# Minibinder design against a Thorarchaeota NIPSNAP domain protein

The starting design is a helical minibinder of 88 residues that lays its first helix across strands and helices of its target, a NIPSNAP domain-containing protein from Candidatus Thorarchaeota.

Starting design: SKERERLANRVEDQIYAYWEQSGEPTKEKLRIFAMKLAEMGPDALEVLEIALEVAEEMLKESKNPNMREFLELLIEVLKELIEEVKAQ

Target: MAIYMLYRTKSKDEKSGELNELREEFEGIYKKYKVNIIGFWETADDPSEVYYISKYEDEADYKSTTDQLRSDERYAELTKKLEEVRLDFQAVKLTPLWIPE

Predicted structure:
Amino acid sequence: MAIYMLYRTKSKDEKSGELNELREEFEGIYKKYKVNIIGFWETADDPSEVYYISKYEDEADYKSTTDQLRSDERYAELTKKLEEVRLDFQAVKLTPLWIPE
Amino acid sequence: SKERERLANRVEDQIYAYWEQSGEPTKEKLRIFAMKLAEMGPDALEVLEIALEVAEEMLKESKNPNMREFLELLIEVLKELIEEVKAQ
């Protein structure tokens, strides 16, 4: 059963530019590990707040992918940098009720 | 109860996601996280006790040394917070 992870990150207002730069660097890592990113969005009129969704085929895919990411040295480095600019972080595990198409 | 079981599952999901997306854990950062976990239900002490049970179960099942170190520190923080709440 497919799993969708919804993530929210809120940065310090003055660090929104750095948050966007980190997002671009994370994109390379997500591509390397073939993480299915549904999209990245910013809150309208608030570039310091970002949401994104990743999709996994099932729980095993989610945990396997996460283990690979957590073993990547670049991912660990970028995550440390992200924590320096981040004020808040939230995650929600979602299972689909209806996915068009 | 079924409500308690659903809360425990949600707490587990939050602990795992936090570990996934965090850098090096510190007691200060984990204290902030634990306080946010406590907001997931109407009784902060009950949620913290559920979180402790969940974290301890996750530690028993985990084979990842990085996750085990994270969970050990989180458990220490949760125990401290529970005692602080009980003292009030």
């Amino acid at each position: 059963m497919a799993i969708y992870m919804l993530y929210r990150t809120k940065s310090k207002d003055e660090k929104s530019g750095e948050l966007n730069e980190l997002r671009e660097e994370f994109e390379g890592i997500y591509k390397k590990y073939k993480v299915n990113i549904i999209g990245f969005w910013e809150t309208a009129d608030d570039p310091s707040e970002v949401y994104y969704i990743s999709k996994y085929e099932d729980e095993a895919d989610y945990k396997s992918t996460t283990d690979q990411l957590r073993s990547d040295e670049r991912y660990a480095e970028l995550t440390k940098k992200l924590e320096e600019v981040r004020l808040d972080f939230q995650a929600v595990k979602l299972t689909p009720l209806w996915i068009p198409e | 109860s079924k409500e308690r079981e659903r809360l425990a599952n949600r707490v587990e999901d939050q602990i795992y996601a936090y570990w996934e997306q965090s850098g090096e854990p510190t007691k200060e950062k984990l204290r902030i996280f634990a306080m946010k976990l406590a907001e997931m239900g109407p009784d902060a002490l009950e949620v913290l006790e559920i979180a402790l049970e969940v974290a301890e179960e996750m530690l028993k099942e985990s084979k990842n040394p990085n996750m085990r170190e994270f969970l050990e520190l989180l458990i220490e923080v949760l125990k401290e917070l529970i005692e602080e709440v009980k003292a009030q």

Along that helix, binder Asp13, Gln14 and Gln21 meet the target's strands, Tyr16 and Trp19 lean on a target helix, and Glu20 reaches both. The following loop hydrogen bonds through its backbone to target Arg70 and Glu83. From the binder's second helix, Lys29 and Lys36 form salt bridges with target Glu83 and Asp88, respectively.

All structures and effects on binding here are computed estimates, not measurements. Each trial edits the current lead, the best design up to that point, and only edits that improve on it carry forward.

1. In the W19A variant, predicted recognition of the target is poorer. Trp19, in the binder's first helix, rests against target Arg70. Alanine still touches that arginine and adds a backbone hydrogen bond to it, but binder Ser22 loses its own. A methyl group is probably a poor substitute for a broad ring beside the long, charged side chain.

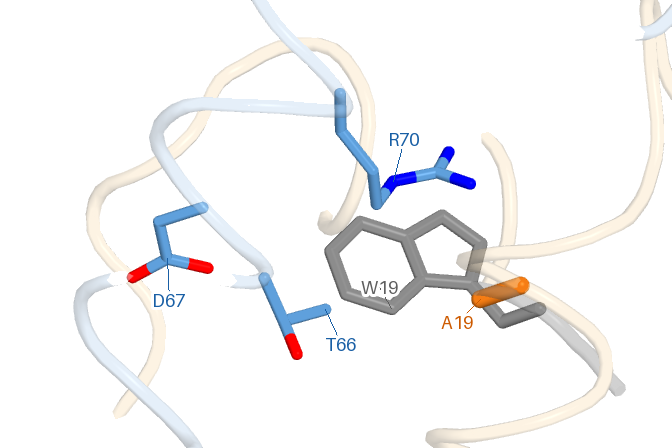
W19A beside target Thr66, Asp67 and Arg70, with the old side chain gray, the new one orange and target residues blue. Here and below, any dashes link polar atoms that lie close in one sampled model; the description keeps to bonds found in a majority of the models.

2. Owing to K29H, the modelled complex strengthens, and this variant becomes the current lead. The second helix gives up its salt bridge to target Glu83, and histidine only grazes Glu83 and Glu84. Elsewhere, binder Ala17 settles against target Phe89 and binder Glu24 pairs with target Lys80, so the gain may be indirect.

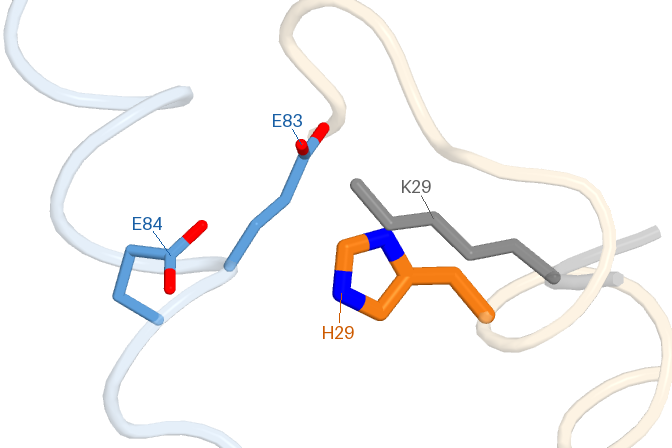
K29H with target Glu83 and Glu84.

3. Q21W, when placed in the current lead, shifts predicted binding unfavorably. Like glutamine, tryptophan in this first-helix position hydrogen bonds to target Tyr52 and touches Tyr7 and Phe89. It also reaches target Phe26, Tyr30 and Leu82. However, the backbone bond to target Arg86 disappears and binder Tyr18 leaves target Phe89, suggesting that the larger ring fits at its neighbors' expense.

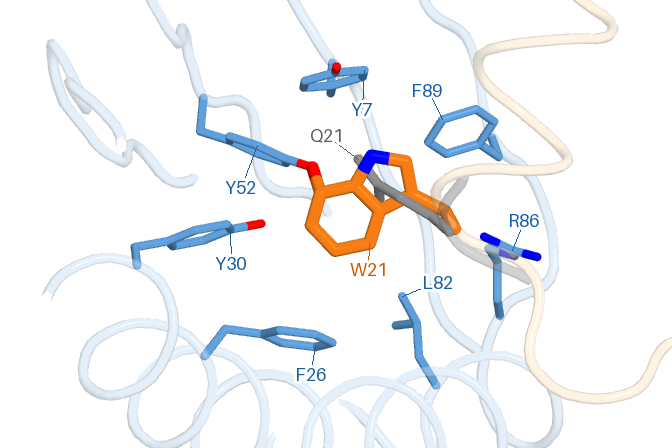
Q21W among target Tyr7, Phe26, Tyr30, Tyr52, Leu82, Arg86 and Phe89.

4. The sequence containing E20V is predicted to bind more tightly and becomes the current lead. Valine keeps glutamate's contact with target Thr66 and its backbone hydrogen bond to Tyr75, and now also nestles against that tyrosine. Binder Tyr16 gains a hydrogen bond to target Thr66. A plausible benefit is that the first helix no longer pushes a carboxylate into a sheltered site without a countercharge.

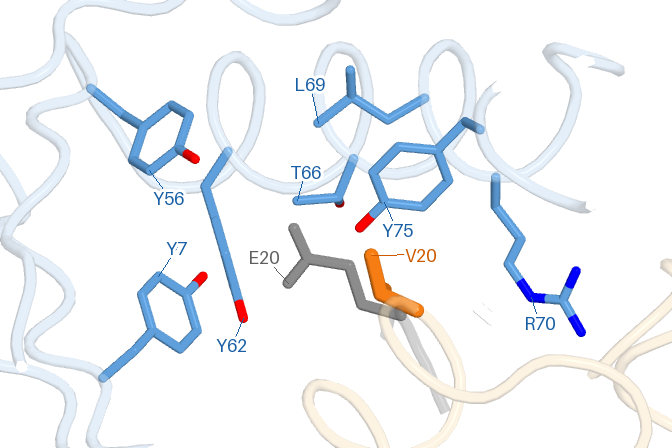
E20V with target residues including Tyr7, Tyr62, Thr66 and Tyr75.

5. Versus the current lead, the variant with V20E and H29D is predicted to be a far weaker binder. The restored Glu20 hydrogen bonds to target Tyr7 and Tyr62 but lacks valine's packing against Tyr75. Where binder His29 rests on target Glu83, aspartate brings two negative charges together. Both edits probably hurt, though their shares cannot be separated here.

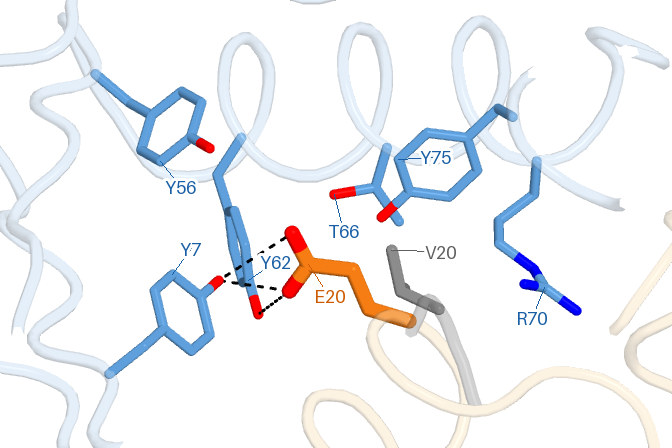
V20E with target residues including Tyr7, Tyr62, Thr66 and Tyr75.

6. In the S22Y variant, modelled recognition of the target is much poorer. This loop position keeps its backbone bond to target Arg70, and the new ring lies against target Glu83, Arg86 and Phe89. Meanwhile binder Ala17 and Tyr18 both lose Phe89, and Tyr18 loses its hydrogen bond to Glu83. The added tyrosine seems to compete for a surface that the first helix already uses.

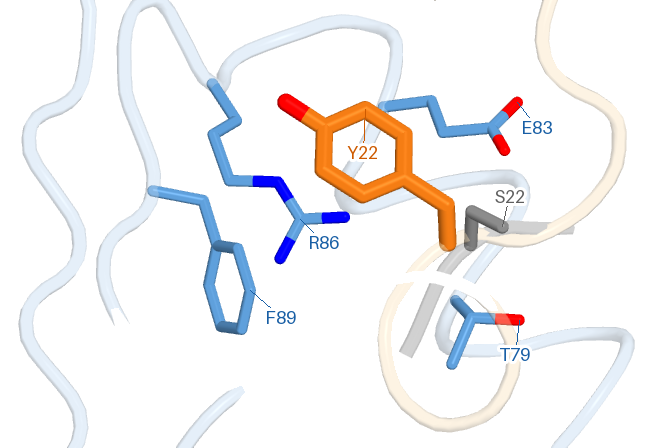
S22Y with target Thr79, Glu83, Arg86 and Phe89.

7. Owing to Y18P, the predicted complex weakens sharply. Binder Tyr18 covers target Arg86 and Phe89 and hydrogen bonds to Glu83. With proline the binder shifts, placing this position by target Tyr7 and Tyr75 and breaking hydrogen bonds made by binder Tyr16, Trp19 and Gln21. Proline lacks both an aromatic ring and the backbone NH that helices rely on, and either loss could matter.

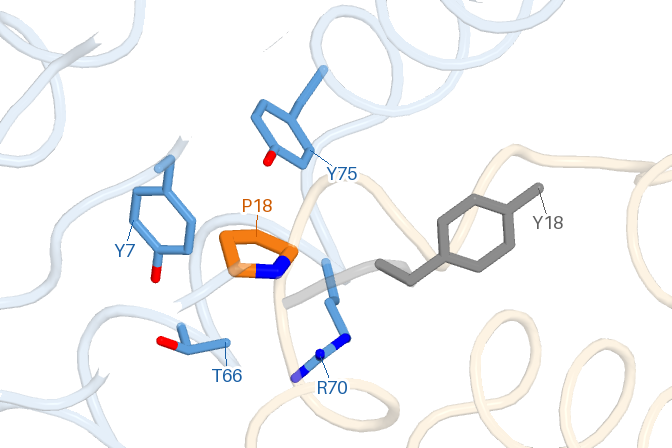
Y18P with target Tyr7, Thr66, Arg70 and Tyr75, the old binder overlaid on the new pose.

8. A17Y and S22K, when placed in the current lead, shift predicted binding very unfavorably. In the current lead, Ala17 touches target Phe89 and the Ser22 backbone bonds to target Arg70. The variant has no reliable placement, so its contacts cannot be read. Crowding by tyrosine and repulsion between lysine and the target's nearby arginines are both possible.

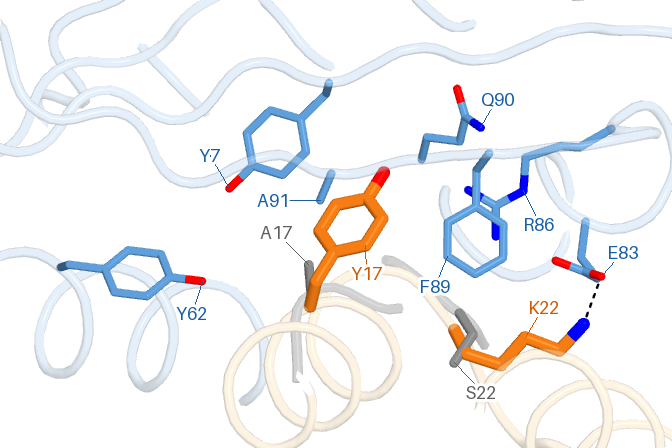
A17Y and S22K with target residues including Tyr7, Glu83, Arg86 and Phe89.

9. The sequence containing A17R and K36L is expected to bind far more loosely. It replaces the small side chain facing target Phe89 with a long, charged one, and removes the binder's positive charge beside target Asp88. No dependable bound arrangement emerges, and neither edit can be singled out as the cause.

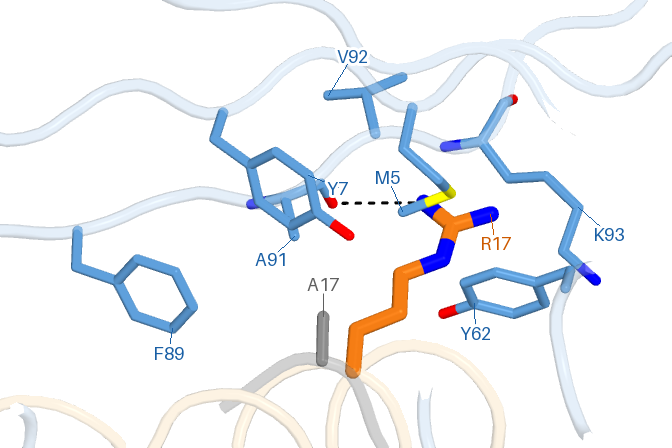
A17R with target residues including Met5, Tyr7, Tyr62 and Phe89.

10. Versus the current lead, the variant with W19Q and H29R is modelled as the weaker binder. Gln19 hydrogen bonds to target Arg70 but lacks tryptophan's packing. Arg29 keeps histidine's contact with target Glu83 and bonds to the backbone of Glu83 and Arg86, yet comes close to the positive charge of target Lys12. The missing ring, the repulsion or both may outweigh the new bonds.

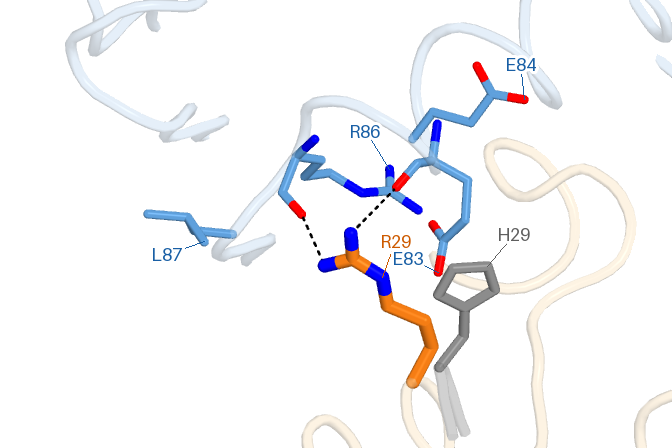
H29R with target Glu83, Glu84, Arg86 and Leu87.

11. In the D13W variant, predicted recognition is far poorer. Asp13, in the binder's first helix, forms a salt bridge with target Lys93. Tryptophan still touches that lysine and spreads over target Ile3, Met5, Glu59 and Tyr62, but cannot balance its charge. The ion pair appears to be worth more here than a wider contact surface.

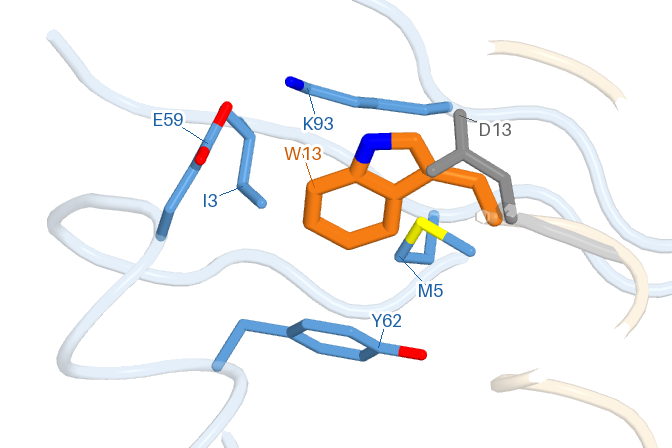
D13W with target Ile3, Met5, Glu59, Tyr62 and Lys93.

12. With V20S, the modelled complex stays about as strong as before, and the current lead keeps valine. Serine gives up the packing against target Thr66 and Tyr75, retains the backbone bond to Tyr75 and adds one to Arg70. The binder's loop also gains hydrogen bonds. Since a small polar residue does about as well, the benefit of E20V may come mostly from removing glutamate.

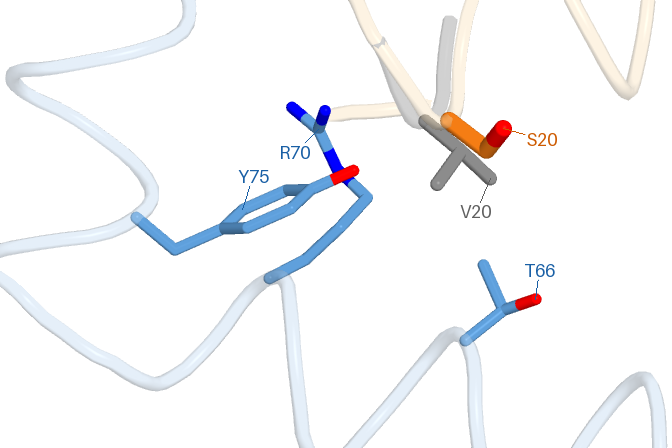
V20S with target Thr66, Arg70 and Tyr75.

13. N64T, when placed in the current lead, leaves predicted binding about where it is and is not kept. Asn64, in a later binder loop, only brushes target Asp67, and threonine makes no consistent contact. That fits a peripheral position where one small polar side chain can stand in for another.

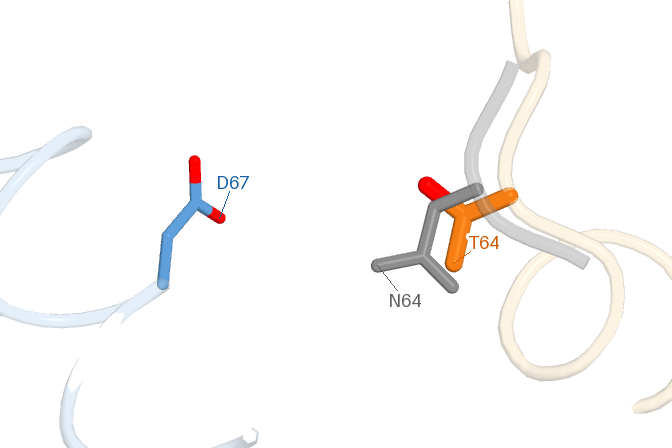
N64T with target Asp67.

14. The sequence containing A17L is predicted to bind much more loosely. Alanine fits against target Phe89, whereas the leucine variant finds no convincing position on the target. Leucine is nonpolar and comfortable in helices, so size is the likely problem. This single edit suggests that bulk at binder position 17 could also account for trials 8 and 9.

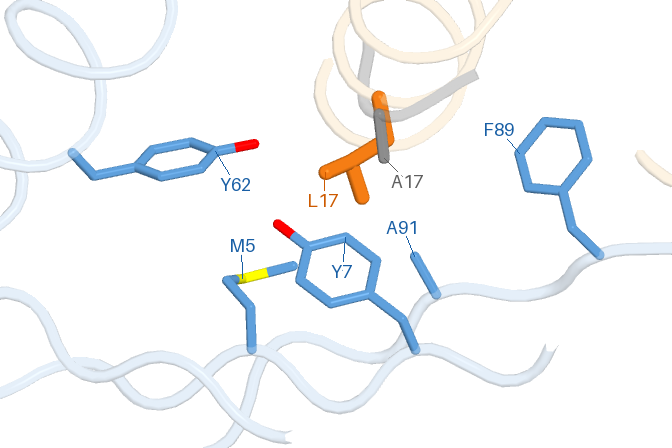
A17L with target Met5, Tyr7, Tyr62, Phe89 and Ala91.

15. Versus the current lead, the Y16D variant is computed to be a much weaker binder. Binder Tyr16 lies along target Tyr62, Lys63 and Thr66 and hydrogen bonds to the threonine. Aspartate offers only a hydrogen bond to Tyr62, and binder Trp19, Val20 and Gln21 lose contacts too. The ring probably helps seat this whole stretch of helix.

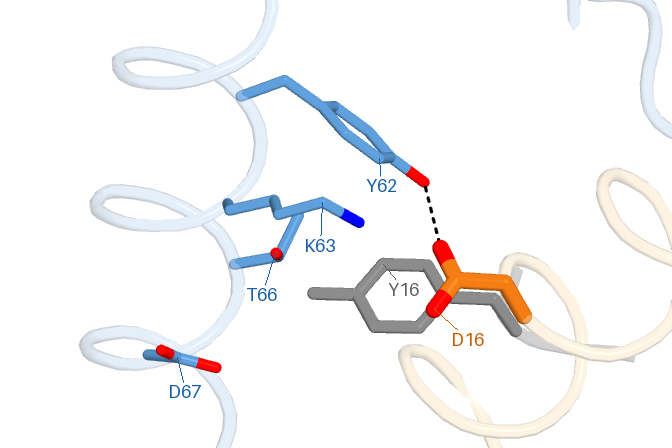
Y16D with target Tyr62, Lys63, Thr66 and Asp67.

16. In the variant with W19Y and S22D, predicted recognition is poorer. Tyr19 preserves tryptophan's packing and backbone bond with target Arg70. Asp22 loses serine's bond to that arginine and only skims it and target Thr79, while binder Asn66 also lets go of Arg70. A looser hold on this arginine may explain the decline, but either edit could contribute.

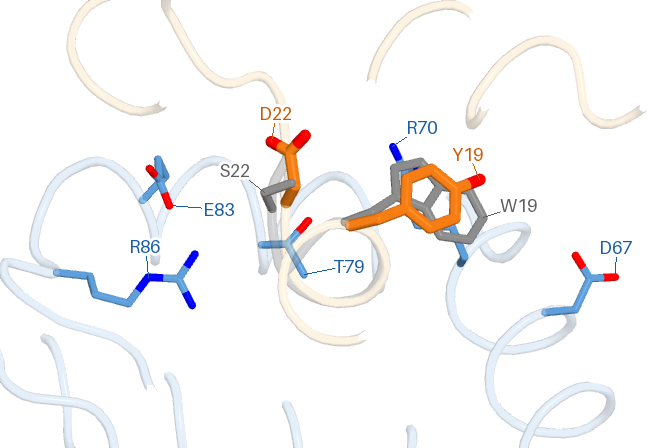
W19Y and S22D with target Asp67, Arg70, Thr79, Glu83 and Arg86.

17. Owing to A17T and Y18E, the modelled complex weakens greatly. Both original residues touch target Phe89, and Tyr18 also meets target Arg86 and Glu83. The variant cannot be placed with confidence, leaving no contacts to explain the result. Branched threonine may crowd the alanine site, while glutamate removes a ring and could repel target Glu83.

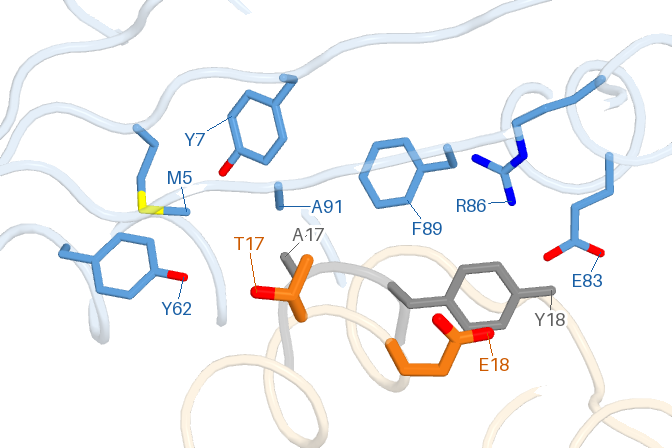
A17T and Y18E with target residues including Tyr7, Glu83, Arg86 and Phe89.

18. Q14N and I32L together shift predicted binding favorably, and both enter the current lead. The shorter Asn14 keeps glutamine's hydrogen bond to the backbone of target Ala91 and rests on that residue instead of Gln90. In the second helix, Leu32 hardly reaches target Leu87, much like isoleucine. Binder Gly23, Glu24 and Pro25 gain contacts with target Glu83 as binder Tyr18 loses its bond there. A better-seated loop may be the benefit, though neither edit can be credited alone.

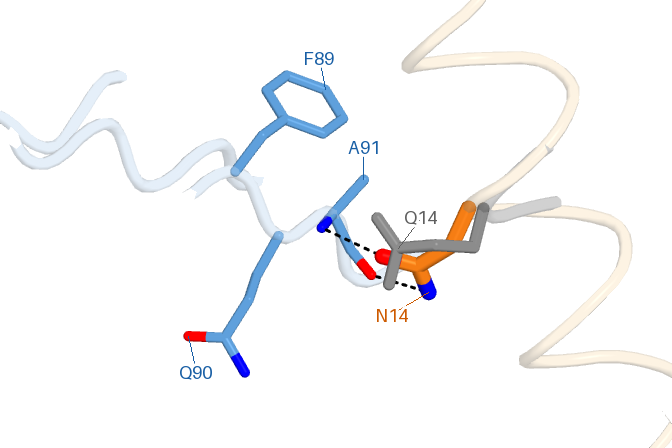
Q14N with target Phe89, Gln90 and Ala91.

19. The sequence containing E24Q is predicted to bind about as tightly, so the current lead retains glutamate. Glutamine in this loop position still lies against target Lys80, although the backbone bond to target Glu83 is lost, as is the bond from binder Asn66 to target Arg70. A negative charge here appears dispensable.

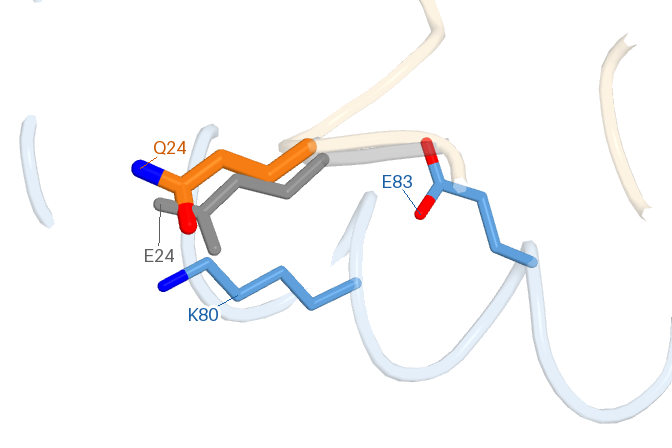
E24Q with target Lys80 and Glu83.

The best design overall comes from trial 18. It carries Q14N, E20V, K29H and I32L, has a confidently modelled interface and is predicted to bind far better than the starting design.

Final design: SKERERLANRVEDNIYAYWVQSGEPTKEHLRLFAMKLAEMGPDALEVLEIALEVAEEMLKESKNPNMREFLELLIEVLKELIEEVKAQ

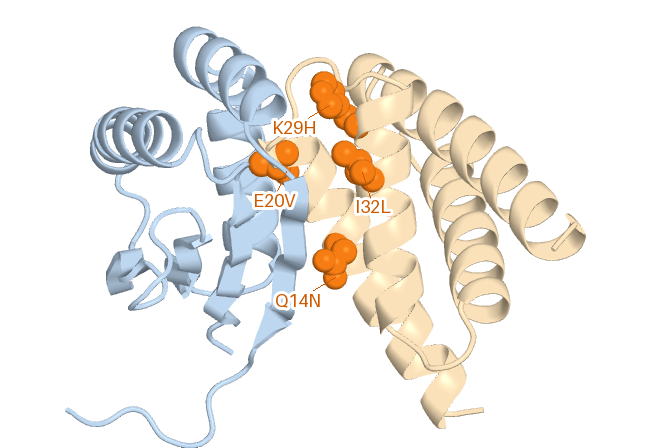
The final complex, with the target pale blue, the binder pale orange and side chains that differ from the start as orange spheres.

Against this target, the predictions favor an interface carried by binder positions 13 to 21. They favor an acid at 13 to pair with target Lys93, and aromatic rings at 16 against target Tyr62, Lys63 and Thr66, at 18 against Arg86 and Phe89, and at 19 against Arg70. Binder position 17 does best as alanine, and position 20 with a small, uncharged residue such as valine or serine. Amides at 14 and 21 supply hydrogen bonds to target Ala91 and Tyr52.

Beyond that helix, the predictions favor serine at binder position 22, a loop whose backbone can reach target Arg70 and Glu83, and histidine over lysine at 29. Binder positions 24 and 64 tolerate conservative edits. The changes to avoid are added bulk at 13, 17, 21 or 22, loss of the aromatic rings, proline at 18, glutamate at 20 and, less certainly, a full charge at 29. Touching more of the target brings no predicted gain in these trials when a large ring displaces a salt bridge or its neighbors' packing.